# A nanobody against a cytidyltransferase-like domain

The site on this cytidyltransferase-like domain-containing protein, from unclassified Elusimicrobiota, posed a problem of mixed chemistry. Leucines, valines and a methionine lay among arginines and a glutamine, so a binder had to cover greasy surface while leaving the polar groups a partner or access to water. All structures and binding outcomes here were computed in silico, not measured.

Target: MRPRPLRRPRRTSALRRADLESKKPVTVFAAGCFNRIHPAHLRLLRQARVLGDVLVVVLSHDSHNRKPHSVASSLRKKRLEALGVADRVVVGDPHGFAATLRREKPDLLVLGYDQRLPDVETEQAVRAMGVTMVVMPWYPGKEDPRDARCD

Starting nanobody: QVQLQESGGGLVQAGGSLRLSCAVSGSTVSSLYMGWYRQAPGKQREFVASINPEGITFYRDSVKGRFTISRDNAKNTVYLQMNSLKPEDTAVYYCNAKRIRTGTYGGLSSYWGQGTQVTVSS

Co-folded model of the target and the binder:
């Protein structure tokens, strides 16, 4: 680690620190199963990316992805990574979405128009951590026959 | 190259309204992903609202229904209409413009205004 002149308190240190923190990347979180990747998923992810600076896509853990034609998280991760739309692709915590949020600590969570937080623990975690939620608007022609949800 | 100038901030009582403006120069506003972010003292900057080139709007959950982002292409300006203001809306509001670099989703050019103070008193 190189020493840095972070301690230059000529003006006000609080003001300088606020300027540095205001430039921190905004990390955007988008979650789902993504057993199949549809064009509407790509539109969602691209829009999520521009709401912040870094897009992390979180794939449901295999224990939460039990529909017919489910695809293993390792393969879903490979497929998403190959598309190049996300900065990181991670697999969600097997203990649930609240645990995933605590692990990854995003600034912003994007939900599809028909997605809901899965449980009360997750709702509480979002509030406690101060995660900003953005719900995609509904309108004709923007609907995806398969959303990012695990179903 | 892209420059952003916010205006319209001020002091207002809870329940009141303000309209923020962001004048854009150096590019056409409709070609950019335009947005509003805010920062209260001691807090991290947070997303408020955005409008994409197609005109689709996005809002943080806590302002949805109270705030409206809009764009006037003839004036090359983006607005944030803020209604039913609450003390927790008090912050410096920043206009932001993003341009996606060519090709795939590899990088963004991001431009910020200087900010305008909004203060909501009870």
């Amino acid at each position: 680690m190189r020493p840095r002149p972070l301690r230059r308190p000529r003006r006000t240190s609080a003001l300088r620190r606020a300027d540095l923190e205001s430039k921190k990347p905004v990390t955007v979180f988008a979650a789902g199963c993504f057993n199949r990747i549809h064009p509407a998923h790509l539109r969602l992810l691209r829009q999520a990316r521009v709401l912040g600076d870094v897009l992390v896509v979180v794939l449901s853990h295999d224990s939460h992805n039990r529909k017919p034609h489910s695809v293993a998280s390792s393969l879903r991760k490979k497929r998403l990574e190959a598309l190049g739309v996300a900065d990181r692709v991670v697999v969600g915590d097997p203990h649930g979405f609240a645990a995933t949020l605590r692990r990854e600590k995003p600034d912003l969570l994007v939900l599809g128009y028909d997605q809901r937080l899965p449980d009360v623990e997750t709702e509480q975690a979002v509030r406690a951590m101060g995660v900003t939620m953005v719900v995609m608007p509904w309108y004709p022609g923007k609907e995806d026959p398969r959303d990012a949800r695990c179903d | 190259q892209v420059q952003l100038q916010e205006s319209g901030g001020g002091l207002v009582q809870a329940g009141g309204s303000l309209r923020l403006s962001c004048a854009v120069s150096g590019s056409t506003v409709s070609s950019l992903y335009m947005g509003w972010y805010r920062q209260a003292p001691g807090k991290q900057r947070e997303f408020v609202a955005s409008i994409n080139p197609e005109g689709i709007t996005f809002y943080r959950d806590s302002v949805k229904g109270r705030f409206t982002i809009s764009r006037d292409n003839a004036k090359n300006t983006v607005y944030l209409q803020m209604n039913s203001l609450k003390p927790e809306d008090t912050a410096v509001y920043y206009c932001n413009a993003k341009r996606i670099r060519t090709g795939t989703y590899g990088g963004l050019s991001s431009y910020w205004g200087q900010g305008t103070q909004v203060t909501v008193s009870s």

Numbering is sequential along each chain, not by an antibody scheme. Each round made two replacements in the parent, the best nanobody up to that point.

## Round 1: F58->V and L108->M

F58->V in CDR2 and L108->M in CDR3 were together predicted to diminish binding. F58 had spanned the target's Q47, L51, V134, M136 and P137, whereas valine reached only V134 and M136. Methionine kept the target's R49 but lost V50. Hydrogen bonds to the target's Q47 and D107 also disappeared. Reduced coverage probably hurt, and the parent stayed.

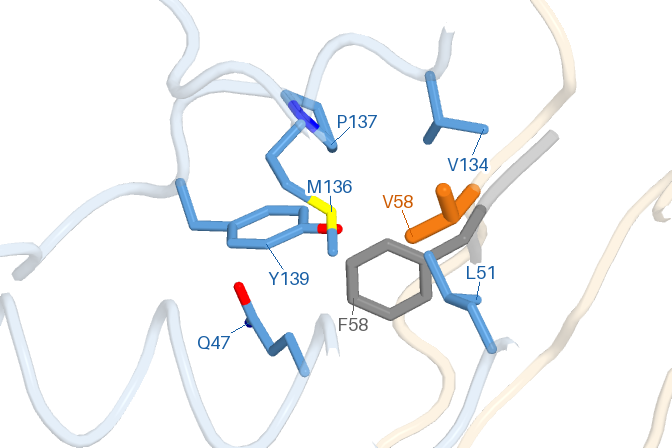
F58->V beside the target's Q47, L51, V134, M136 and P137, with the old side chain gray, the new one orange and target residues blue. These views use one predicted model apiece and draw its polar contacts as dashes; the text goes by what most predictions agree on, which may be fewer bonds.

## Round 2: F58->Y and L108->V

With F58->Y and L108->V, the nanobody came out far behind in the prediction and was dropped. It could not be placed reliably on the target, so its contacts were unknown. Tyrosine's hydroxyl may have been unwelcome in the largely nonpolar patch under F58, or valine too short to replace leucine against the target's R49 and V50.

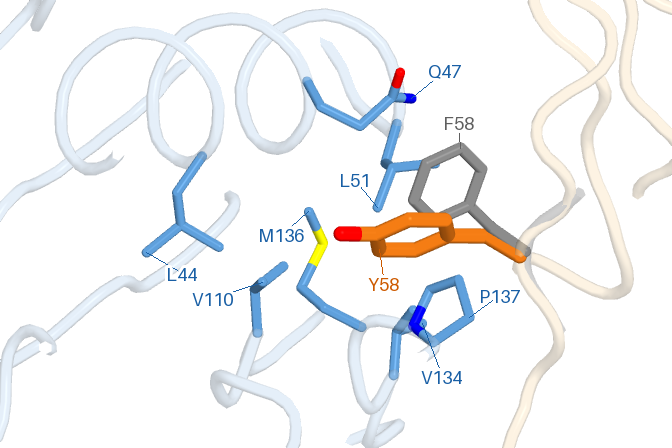
F58->Y laid onto the parent's pose, near the target's Q47, L51, V134 and M136.

## Round 3: Y33->Q and I56->S

Combining Y33->Q in CDR1 with I56->S in CDR2 was predicted to diminish binding sharply. Glutamine still met the target's V50, but serine gave up isoleucine's packing against the target's P137 and Y139. The binder's N52 and F58 both lost hold of the target's Q47. Either loss of nonpolar bulk could have been responsible, and neither replacement was kept.

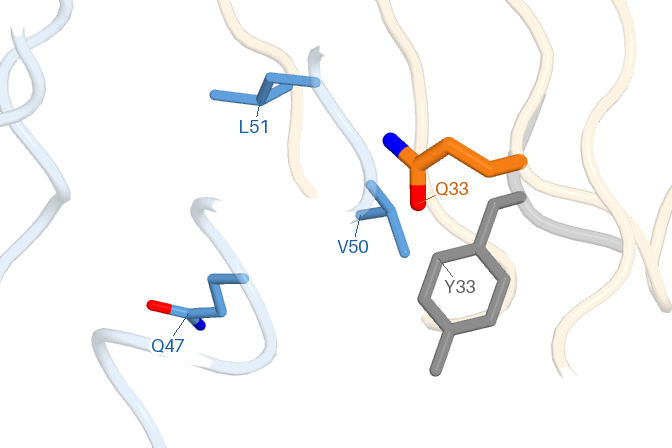
Y33->Q with the target's Q47, V50 and L51.

## Round 4: Y59->M and Y105->H

Y59->M in CDR2 and Y105->H in CDR3 left predicted binding about level, so the parent remained. Methionine, like tyrosine, only grazed the target's M133 and V134. Y105 had rested on the target's R46 and V85, while histidine merely brushed G84, suggesting that this packing had contributed little.

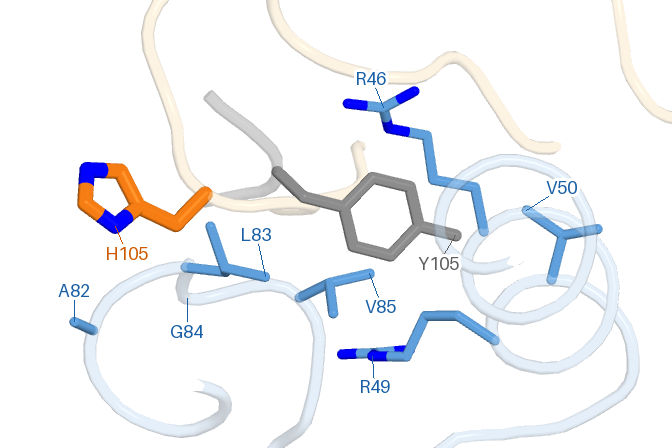
Y105->H with the target's R46, G84 and V85.

## Round 5: S50->H and S110->T

S50->H in CDR2 with S110->T in CDR3 came out ahead in the prediction, and both entered the parent. Serine had scarcely reached the target's Q47 and L51. Histidine, a flat ring with polar nitrogens, hydrogen-bonded to Q47 and lay against V50 and L51 on the same target helix. Elsewhere, the binder's Y105 gained the target's L83, and I100 loosened from the target's V50. Position 110 made no lasting contact either way, so histidine was the likelier contributor.

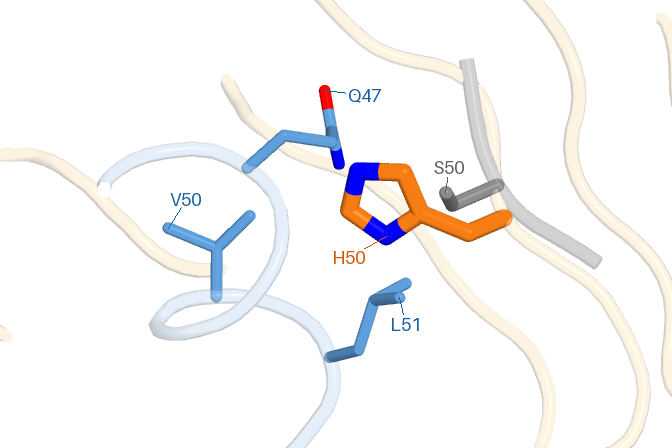
S50->H with the target's Q47, V50 and L51.

## Round 6: Y33->N and Y59->H

The pair Y33->N and Y59->H fell behind in the prediction and was discarded. Asparagine still touched the target's V50, while histidine lost tyrosine's faint contact with the target's M133 and V134. The binder's H50 no longer hydrogen-bonded to the target's Q47, although Y37 and I100 gained packing. As in round 3, an amide may have been a poor substitute for the ring at 33.

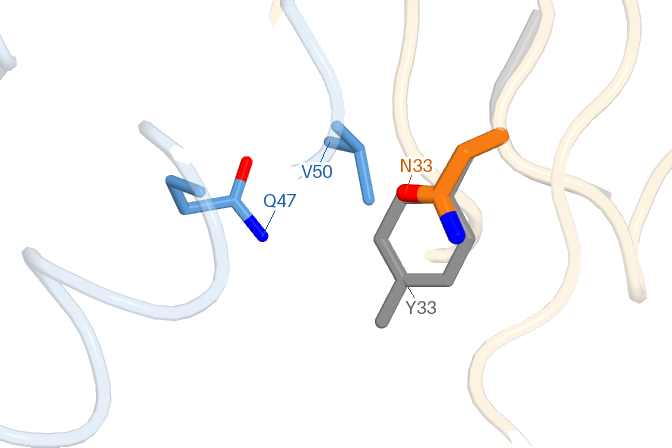
Y33->N with the target's Q47 and V50.

## Round 7: F58->L and L108->Y

F58->L and L108->Y were predicted to diminish binding greatly, and the parent stood. Leucine retained the target's L51, M136 and P137 but missed Q47 and V134. Tyrosine at 108 touched the target's R49 without V50. The pose shifted, and the binder's H50 and N52 lost their hydrogen bonds to the target's Q47. Nonpolar character alone seemed insufficient at 58, though the bulkier residue at 108 could also have displaced the nanobody.

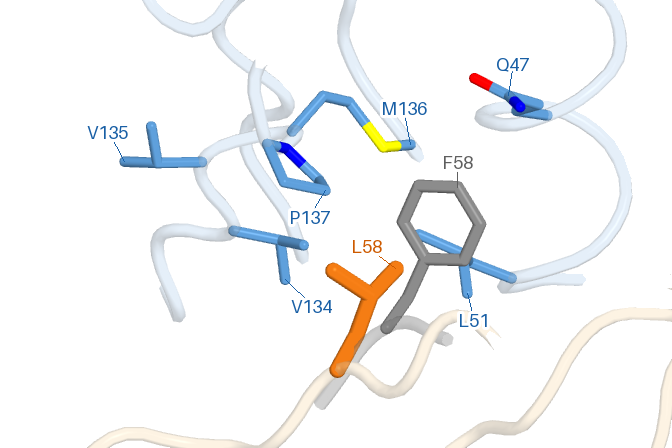
F58->L with the target's Q47, L51, V134, M136 and P137.

## Round 8: E54->S and F58->T

Two CDR2 replacements, E54->S and F58->T, put the design far behind in the prediction and were not kept. No dependable binding pose emerged. E54 had only skimmed the target's Y139, whereas F58 had bridged a helix, a strand and a loop. Trading that broad ring for a small polar side chain was the more plausible cause.

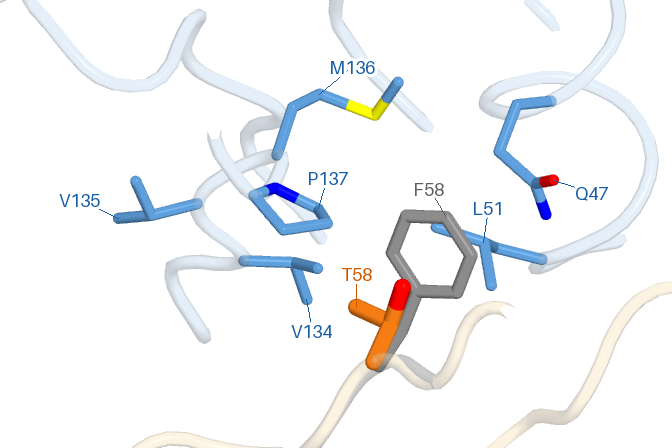
F58->T laid onto the parent's pose, near the target's Q47, L51, V134, M136 and P137.

## Round 9: I56->T and Y105->F

I56->T together with Y105->F was predicted to boost binding, and this became the parent. Threonine held the target's P137 and Y139 more loosely than isoleucine had. Phenylalanine kept tyrosine's packing on the target's L42, L83 and V85 but lost R46, hydrogen bond included, and G84. The binder's Y37 gained the target's V26, while H50 lost its hydrogen bond to the target's Q47. These mostly reduced contacts did not explain the gain.

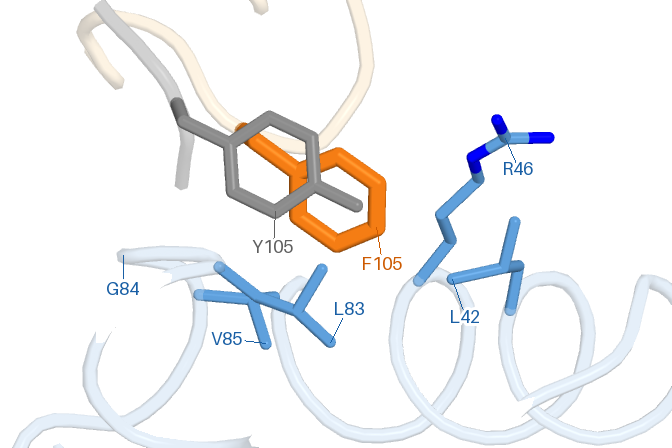
Y105->F with the target's L42, R46, L83 and V85.

## Round 10: F105->Q and Y111->R

Predicted binding was essentially unchanged by F105->Q and Y111->R, both in CDR3, and the parent was retained. Glutamine abandoned the ring's contacts with the target's L42, L83 and V85, and neither residue at 111 engaged the target consistently. This nonpolar patch therefore appeared dispensable.

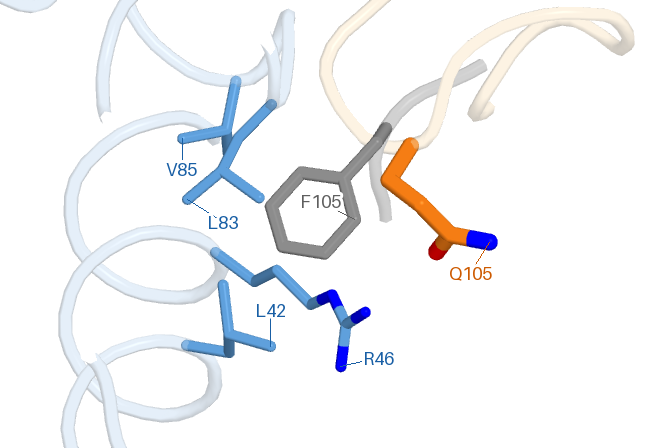
F105->Q with the target's L42, L83 and V85.

## Round 11: H50->S and R99->K

H50->S, paired with R99->K in CDR3, came out far behind in the prediction and was set aside. Serine lost histidine's packing on the target's V50 and L51, and the binder's Y37 left the target's V26. Position 99 stayed positive and made no stable contact. Since the parent's H50 already lacked its hydrogen bond, the result suggested that the ring mattered for filling space against the helix.

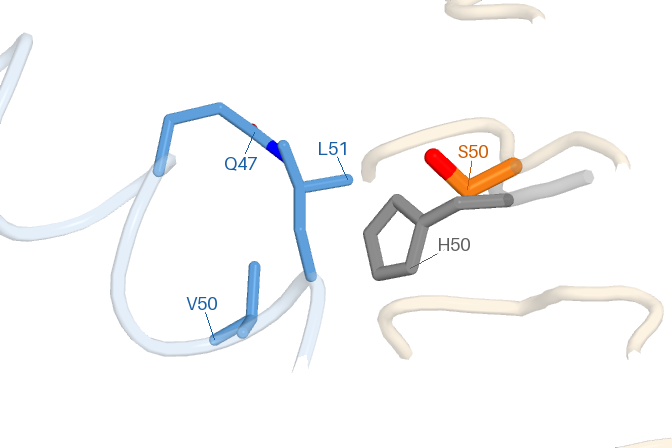
H50->S with the target's Q47, V50 and L51.

## Round 12: Y33->K and F105->L

A large drop in binding was predicted for Y33->K with F105->L, so the parent stayed. The model found no convincing placement for this variant. Position 105 had already tolerated histidine and glutamine, which pointed toward the lysine. It would have replaced a ring with a flexible, charged side chain beside the target's nonpolar V50.

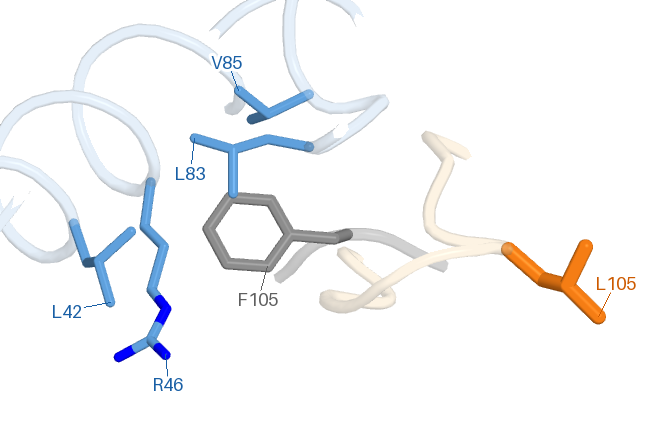
F105->L laid onto the parent's pose, near the target's L42, L83 and V85.

## Round 13: I100->F and F105->Y

The CDR3 replacements I100->F and F105->Y came out ahead in the prediction and were carried forward. Isoleucine had hardly reached the target's V50, whereas phenylalanine lay against both V50 and R46, plausibly because a broad ring suits both valine and arginine's long side chain. The restored Y105 kept the target's L42 and L83, lost V85 and made a backbone hydrogen bond to R46. The framework's Q44 gained a hydrogen bond to the backbone of the target's P25.

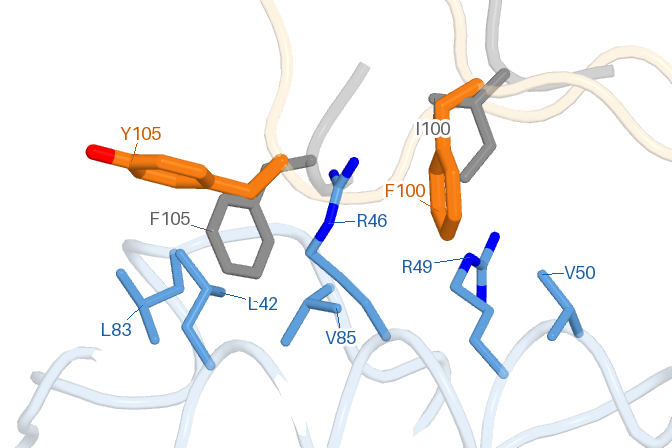
F105->Y and I100->F with the target's L42, R46, V50 and L83.

## Round 14: H50->S and F100->I

Reverting two positions, H50->S and F100->I, was predicted to diminish binding steeply, and the parent was kept. Serine again lost the packing on the target's V50 and L51, and isoleucine held R46 but not V50. The binder's Q39, Q44 and Y105 also lost hydrogen bonds. Round 11 had fallen far with F100 not involved, so this result could not establish that ring's separate worth.

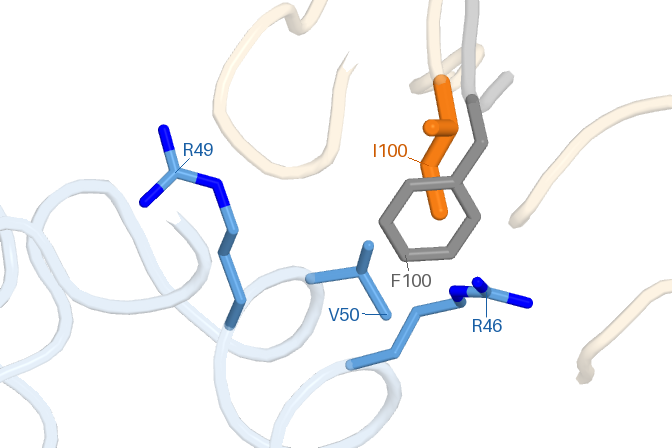
F100->I with the target's R46, R49 and V50.

## Round 15: Y59->R and Y105->V

Y59->R and Y105->V came out roughly even in the prediction and were not adopted. Arginine lost tyrosine's marginal contact with the target's V134. Valine gave up the target's L42 and L83 but preserved the backbone hydrogen bond to R46, an interaction that needs no particular side chain.

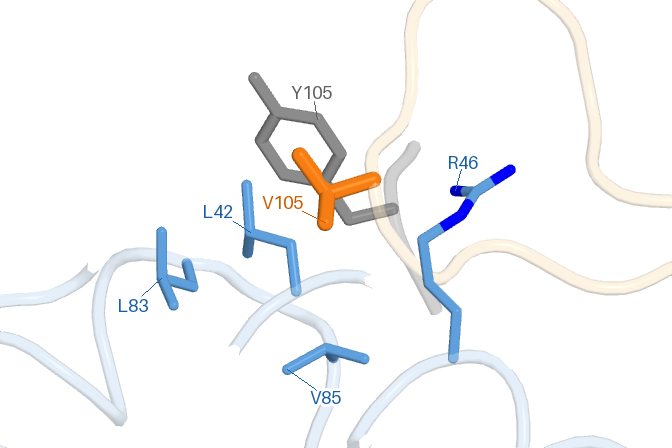
Y105->V with the target's L42, R46 and L83.

## The final design and what the target wants

The best design came from round 13 and finished far ahead of the start in the prediction, with a confidently modelled interface. It carried S50->H, I56->T, I100->F and S110->T.

Final nanobody: QVQLQESGGGLVQAGGSLRLSCAVSGSTVSSLYMGWYRQAPGKQREFVAHINPEGTTFYRDSVKGRFTISRDNAKNTVYLQMNSLKPEDTAVYYCNAKRFRTGTYGGLSTYWGQGTQVTVSS

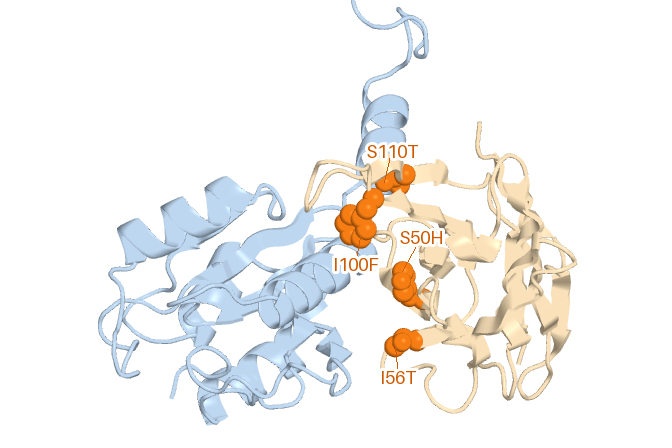
The final complex, with the target pale blue, the nanobody pale orange and side chains that differ from the start as orange spheres.

The predictions favored rings around the target helix bearing R46, Q47, V50 and L51: the binder's Y33 on V50, H50 on V50 and L51, and, less certainly, F100 on R46 and V50. They also favored the binder's F58, linking that helix to the target's V134, M136 and P137. Because replacements always came in pairs, these assignments remained inferences.

The binder's unchanged framework supplied further packing through Y37 and F47, and hydrogen bonds from Y37, Q39, Q44 and R60, while N52 in CDR2 paired with the target's Q47. Binder positions 59 and 105 appeared permissive, and threonine was acceptable at 56. Binder L108 was only ever changed alongside F58, so its needs remained unresolved.

The predictions argued against serine at binder position 50, amides or lysine at 33, and smaller or hydroxyl-bearing side chains in place of phenylalanine at 58.